# Fitting a nanobody to a helix and a strand

The nanobody in this tutorial covers one face of a helix, a neighbouring strand and the loop between them. The surface mixes charged, polar and hydrophobic side chains, and belongs to the sigma 54 modulation/S30EA-like ribosomal protein from Flavobacterium.

Target: MQIQYNISNIGEEDQRIVERLDDLFNSNLSRFTEKITRLEVHLSDENSHKEGQNDKRCMLEARIAGVSPIAVTSQASSFDEASKIASGKLKNKLDTIFDKLKN

Starting nanobody: QVQLQESGGGLVQAGGSLRLSCAASGNTSNIVYMGWYRQAPGKERELVASILSSGSTDYADSVKGRFTISRDNAKNTVYLQMNSLKPEDTAVYYCAAVTRLPEPGGPGINVYRMYWGQGTQVTVSS

Here is the predicted structure of the unmutated complex.
Amino acid sequence: MQIQYNISNIGEEDQRIVERLDDLFNSNLSRFTEKITRLEVHLSDENSHKEGQNDKRCMLEARIAGVSPIAVTSQASSFDEASKIASGKLKNKLDTIFDKLKN
Amino acid sequence: QVQLQESGGGLVQAGGSLRLSCAASGNTSNIVYMGWYRQAPGKERELVASILSSGSTDYADSVKGRFTISRDNAKNTVYLQMNSLKPEDTAVYYCAAVTRLPEPGGPGINVYRMYWGQGTQVTVSS
């Protein structure tokens, strides 16, 4: 499974977040690592200036041979939390899709 | 497009020292991060030490004062000097690198990819 990270609001911390999320996604999506040819990760800080709101966004797009791309989105107070939520949403969609294809 | 090759692993007695090397080849001009990870049997992989292109370093608490990460930019090589080794340091040690891709993902968006080496075994006997 190839993972590509698209990150806005650049800083040295962006580089360290890639290492943490790589572990998260490979762990949470381990059942699908041979099926997903590419996972695109989009992280954005909306910079809304709203006081402590869920302003961190994670969008995941999974590319799978023979299947239309699958996308999920989440927002949370941190990129780590948003990514954890998004990976769970993606896992649930993949479970449903691959259960249907078995039939 | 980066290949990572670890070396310097082996068997050592407790209290001994080892120096790991990780040579990067391929498109190395865009490496923004290099680090060392380890995974002991039955445990999750953990960060040991990392170095940014700025020279900023970070260490796991369990290795602070014993391990030193350094980088030779001319050789695109990162080193991990491991001193005062303990049996709990026994693990497969992996080199990792984060690259910034040359194509932006859009206005204000950088694109990154992570690469892993194959790992080198470090065994510390009591």

Every structure and every effect on binding described here comes from computation, not experiment. Each variant is built on the best design so far, the incumbent, and compared with it. Numbering is sequential along each chain, without an antibody scheme, and residues belong to the nanobody unless marked as the target's.

## CDR3 and its surroundings

How would you describe the impact of Y112R on binding?

Result: Negative, the model predicts. Tyr112 pairs its backbone with target Tyr5 and rests against target Ile7, Asp14 and Val18. The variant has no reliable pose, but a charged arginine plausibly suits this largely hydrophobic patch less well.

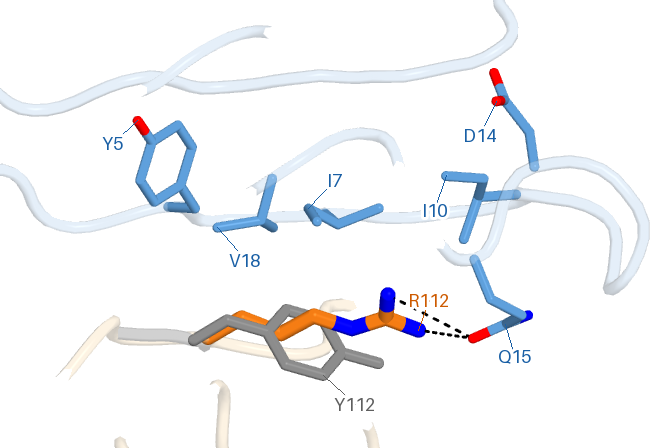
Y112R beside target Tyr5, Ile7 and Val18, with the old side chain gray, the new one orange and target residues blue. In every panel, a dashed line is a polar contact in that particular model; the text counts only contacts that most of the models share.

Is I109V predicted to bind more strongly?

Result: No, weaker binding is expected. Ile109 lies across target Asn6 and Ser8. Valine is one carbon smaller, but its placement is uncertain and the cause stays open.

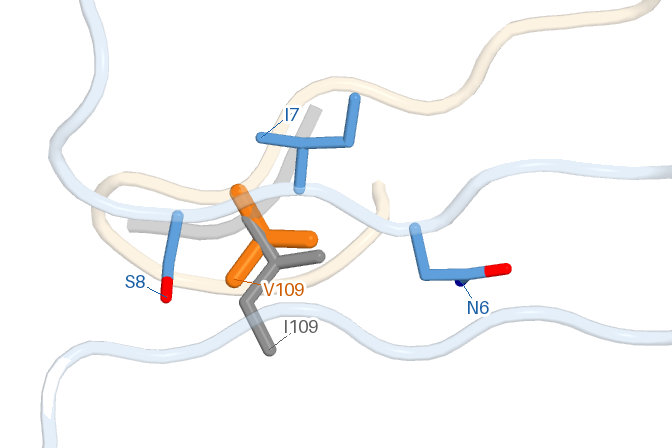
I109V beside target Asn6, Ile7 and Ser8.

L52F, R100H and Y112F together: good idea or bad?

Result: Bad idea; predicted binding drops. Leu52 in CDR2 contacts target Glu12, Gln15 and Arg16, Arg100 grazes target Gln15, and Y112F removes a hydroxyl. With no dependable pose, none can be singled out.

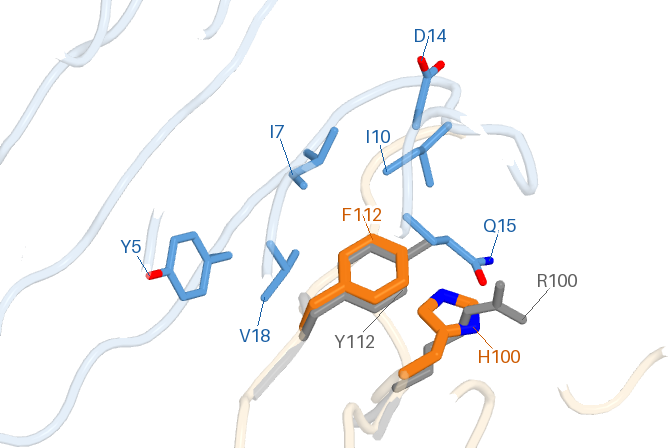
Y112F and R100H near target Ile7, Asp14, Gln15 and Val18.

What do you expect from G108Q relative to the incumbent?

Result: Binding is predicted to suffer. Gly108 skims target Ile7, Ser8 and Asn9. The loop may need glycine's flexibility, though the variant's structure is too uncertain to tell.

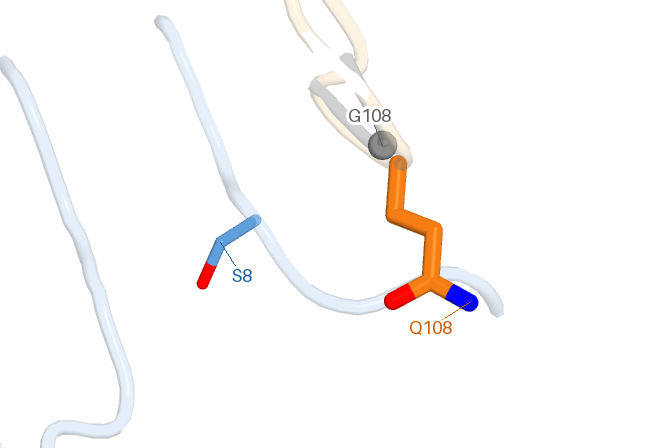
G108Q beside target Ser8.

How does Y112L affect binding?

Result: Negatively, by prediction. Leucine stays hydrophobic, yet no convincing pose emerges. Taken with Y112R, this suggests that target Ile7 and Val18 favor a broad ring.

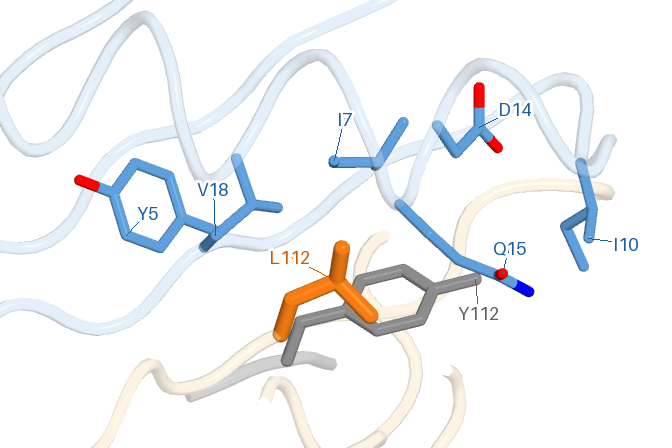
Y112L laid onto the incumbent's pose, near target Tyr5, Ile7 and Val18.

Do L52D, Y112L and M114K together strengthen binding?

Result: No, modelled binding weakens, and the pose is unresolved. Charges replace hydrophobic Leu52 and Met114, the latter lying against target Glu19 and Asp22. Since Y112L loses alone, their share is unknown.

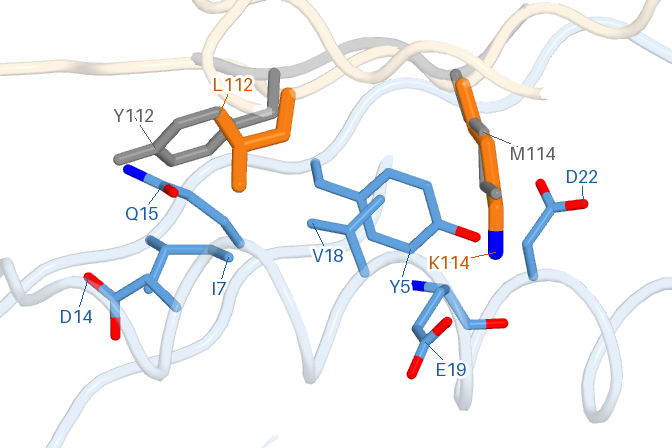
Y112L and M114K laid onto the incumbent's pose, near target Val18, Glu19 and Asp22.

Is combining V98A, R100N and G108A a good or bad idea?

Result: Bad, with lower predicted affinity. Val98 touches target Val18, while the other two make only glancing contact. Alanine might leave a gap there, but no trustworthy pose shows it.

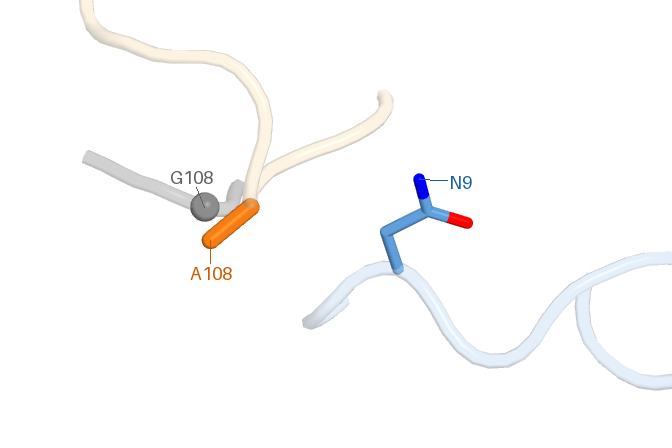
G108A beside target Asn9.

How should G105Y compare with the incumbent?

Result: It is expected to bind less well. Gly105 just brushes target Asn6. A bulky ring could disturb the loop, although the variant cannot be placed reliably.

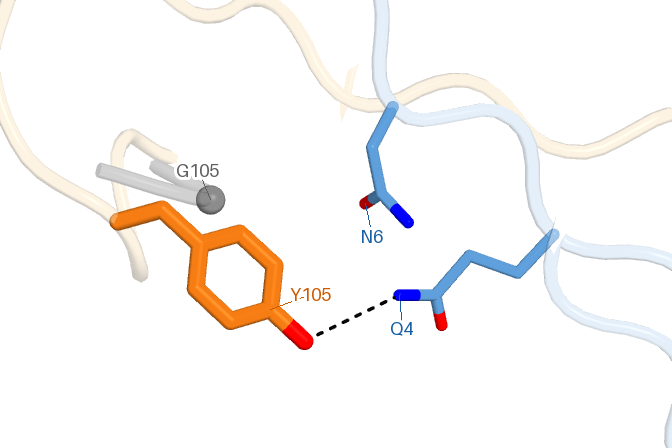
G105Y beside target Gln4 and Asn6.

## CDR2 against the helix

What impact does S50K have?

Result: A negative one on predicted binding. Ser50 hydrogen-bonds to target Arg16. The new contacts are uncertain, but lysine would bring bulk and positive charge toward that arginine.

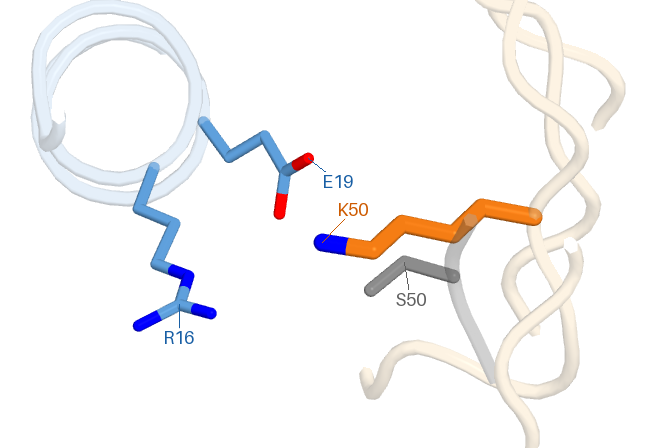
S50K beside target Arg16 and Glu19.

Is D58K predicted to bind more strongly?

Result: Yes, modelled binding improves, and this variant becomes the incumbent. Asp58 hardly reaches target Arg16, whereas Lys58 lies along it and forms a salt bridge with target Glu19. Lysine's length probably lets it reach past a like charge to an opposite one.

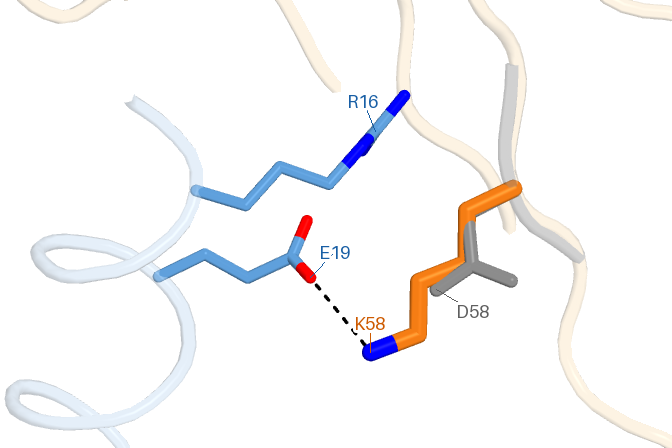
D58K near target Arg16 and Glu19, with the old binder laid onto the new pose.

## CDR3 along the strand

I109Q: good idea or bad?

Result: Neither, really; predicted binding holds steady and Ile109 stays. In this incumbent, isoleucine only grazes target Ile7 and Ser8. Glutamine fits closer against both, without evident benefit.

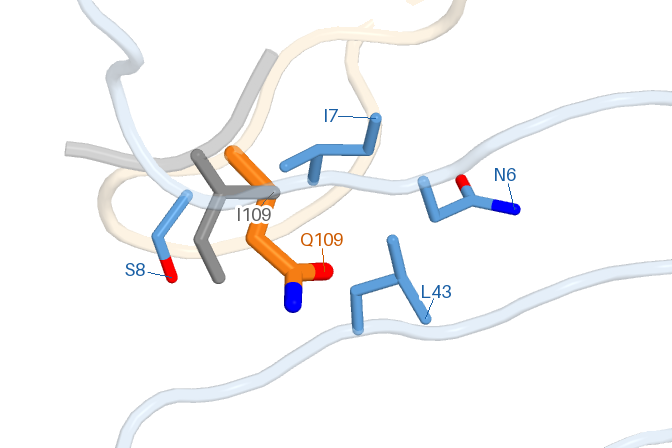
I109Q near target Asn6, Ile7, Ser8 and Leu43.

What outcome do you expect from N110D, V111L and Y112P?

Result: Predicted binding is greatly impaired, with no credible pose. Asn110 and Tyr112 make backbone hydrogen bonds to target Ile7 and Tyr5, flanking a loosely engaged Val111. Proline lacks both the aromatic ring and a backbone NH, making it a suspect, though it is not tested alone.

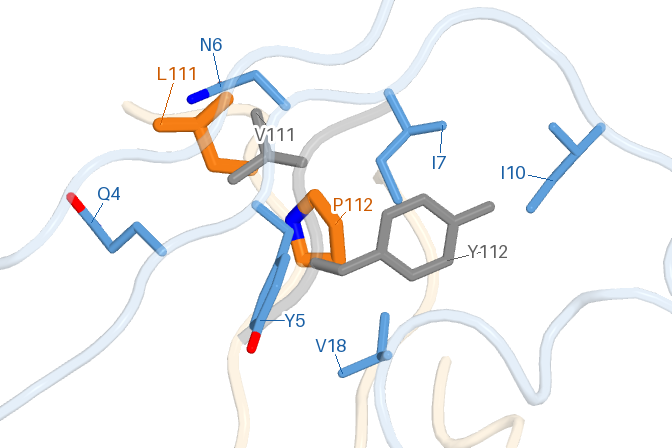
Y112P and V111L laid onto the incumbent's pose, near target Gln4, Tyr5, Ile7 and Val18.

## Around target Arg16 and Glu19

How would you describe the effect of Y33L?

Result: Positive for predicted binding, so it joins D58K in the incumbent. Tyr33 in CDR1 contacts and hydrogen-bonds to target Glu19. Leucine gives up that bond but nestles against both target Arg16 and Glu19, perhaps fitting their carbon stems better. Ile109 also gains contact with target Ile7.

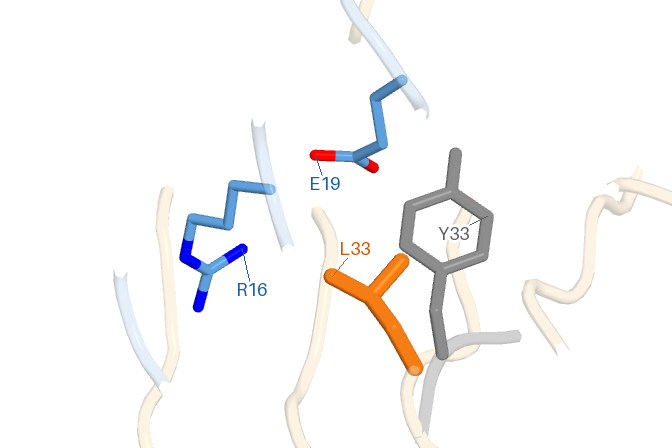
Y33L beside target Arg16 and Glu19.

Does S50W bind more strongly?

Result: No, it is predicted to bind far more weakly. Ser50 now hydrogen-bonds to both target Arg16 and Glu19, while tryptophan merely leans on the arginine. Leu33 loses both its contacts and Leu52 loses target Arg16, which suggests crowding.

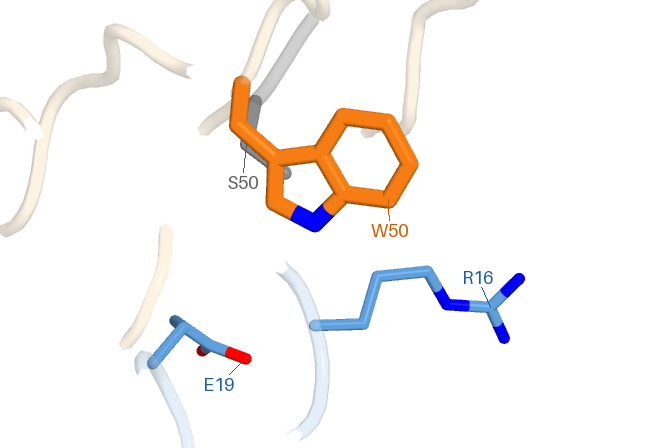
S50W beside target Arg16 and Glu19.

Is S56G a good or bad idea?

Result: Neither; computed binding is comparable and Ser56 stays. Glycine loses the hydrogen bond to target Glu13 but keeps the backbone bond to target Arg16, so this hydroxyl seems dispensable.

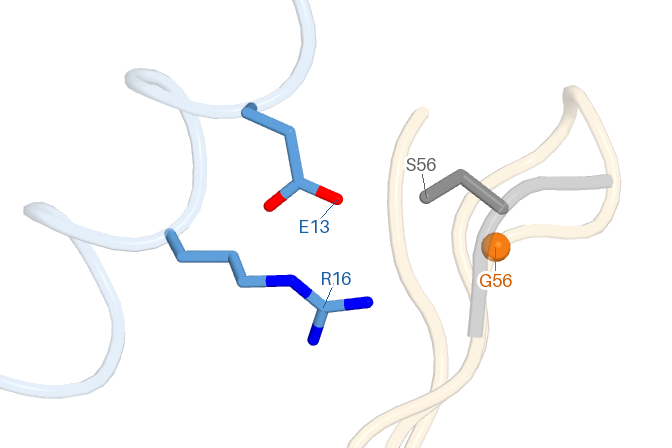
S56G beside target Glu13 and Arg16.

Where should S50G stand relative to the incumbent?

Result: Below it in predicted binding. Glycine loses both hydrogen bonds and scarcely meets target Arg16. Small size alone is apparently insufficient here.

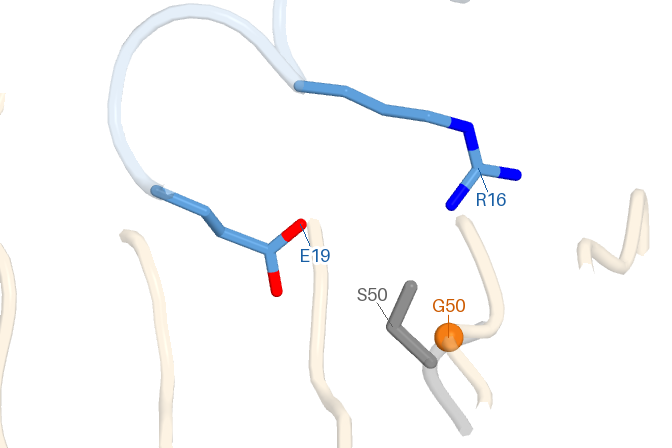
S50G beside target Arg16 and Glu19.

## CDR2 and CDR3 across the site

What is the impact of L101M?

Result: Negligible, the model predicts, so Leu101 stays. This CDR3 residue only brushes target Gln4, and methionine finds no lasting contact. Ile109 slips off target Ile7 at no apparent cost.

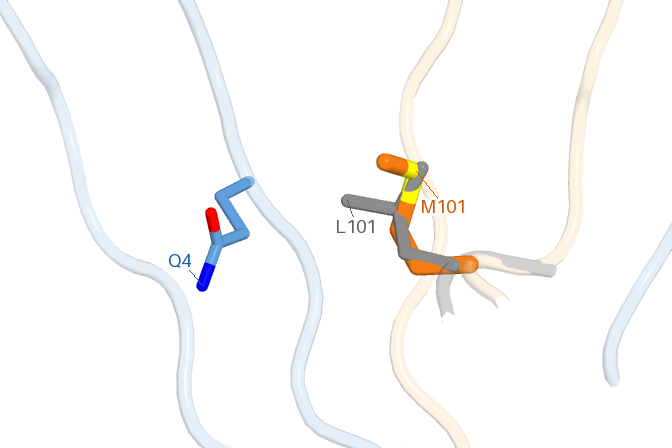
L101M near target Gln4.

Do S50R, V98I and V111I together bind more strongly?

Result: No, predicted binding is far weaker. Arg50 trades serine's hydrogen bonds for a like charge beside target Arg16, and Leu33 and Leu52 lose the same contacts as with S50W. Ile98 adds target Gln15 and Glu19 to its contact with target Val18, Ile111 keeps target Gln4, and Tyr112 gains target Asp14. Position 50 is the likeliest cause, though the mutations are not separated.

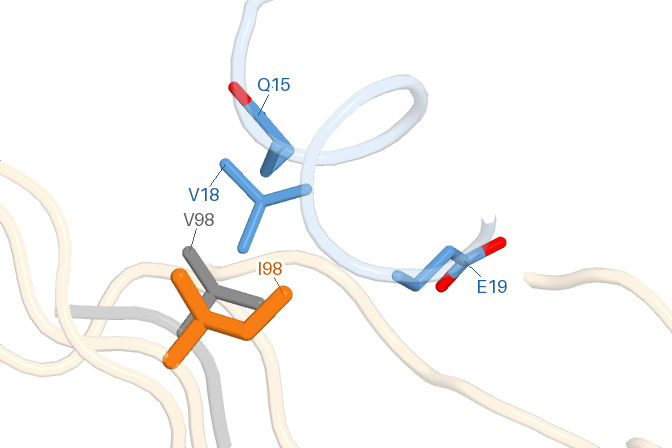
V98I beside target Gln15, Val18 and Glu19.

S53G, I109T and R113T: good idea or bad?

Result: Good idea; predicted affinity rises, and all three enter the incumbent. Where Ser53 only grazes target Glu12, Gly53 makes a backbone hydrogen bond to it. Both threonines touch the strand lightly, giving up the packing of Ile109 on target Asn6 through Ser8 and of Arg113 on target Gln2. Elsewhere, framework Arg45 gains a salt bridge with target Asp22, Tyr112 reaches target Ile10, and Tyr37 loses its hydrogen bond to target Glu19. The interface may be resettling, and no single mutation can take the credit.

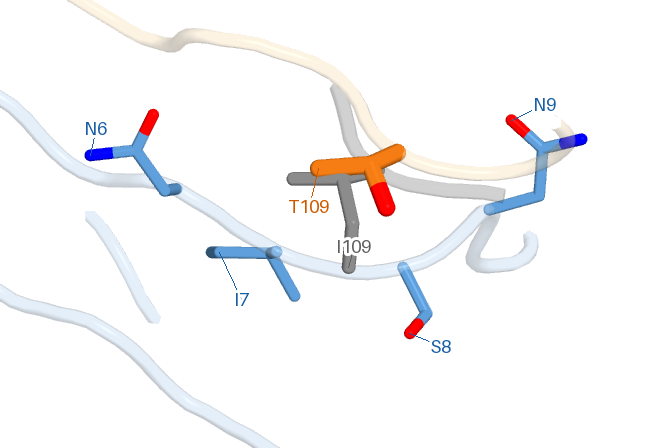
I109T beside target Asn6, Ile7, Ser8 and Asn9.

## The whole interface

The best design carries Y33L, S53G, D58K, I109T and R113T. It is predicted to bind far better than the start, with moderate confidence in the modelled interface.

Final nanobody: QVQLQESGGGLVQAGGSLRLSCAASGNTSNIVLMGWYRQAPGKERELVASILGSGSTKYADSVKGRFTISRDNAKNTVYLQMNSLKPEDTAVYYCAAVTRLPEPGGPGTNVYTMYWGQGTQVTVSS

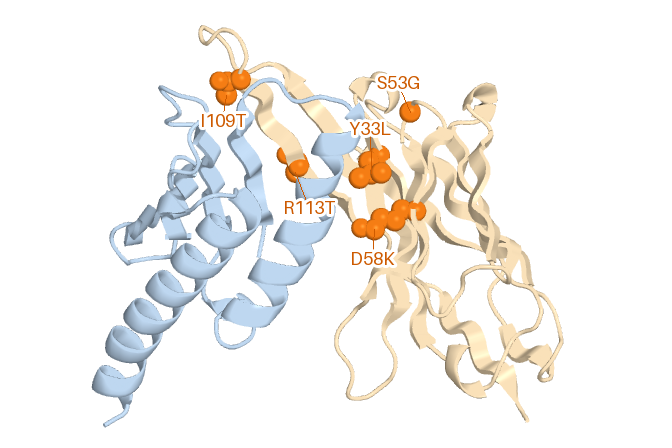
The final complex, with the target pale blue, the nanobody pale orange and side chains that differ from the start as orange spheres.

Along the strand, the predictions favor backbone pairing from Gly108, Asn110 and Tyr112 to target Asn9, Ile7 and Tyr5. They favor tyrosine at 112, its ring spanning target Ile7 and Val18, and glycines at 105 and 108. Position 109 shows no simple preference.

On the helix, they favor leucine at 33, a small hydrogen-bonding serine at 50 and lysine at 58 around target Arg16 and Glu19, although the final model retains only the lysine's packing. Leu52, Val98 and Met114 supply hydrophobic contact, while the CDR2 backbone bonds to target Glu12 and Arg45 pairs with target Asp22.

The predictions argue against bulk, positive charge or loss of the hydroxyl at 50, nonaromatic replacements at 112, and large side chains at 105 or 108.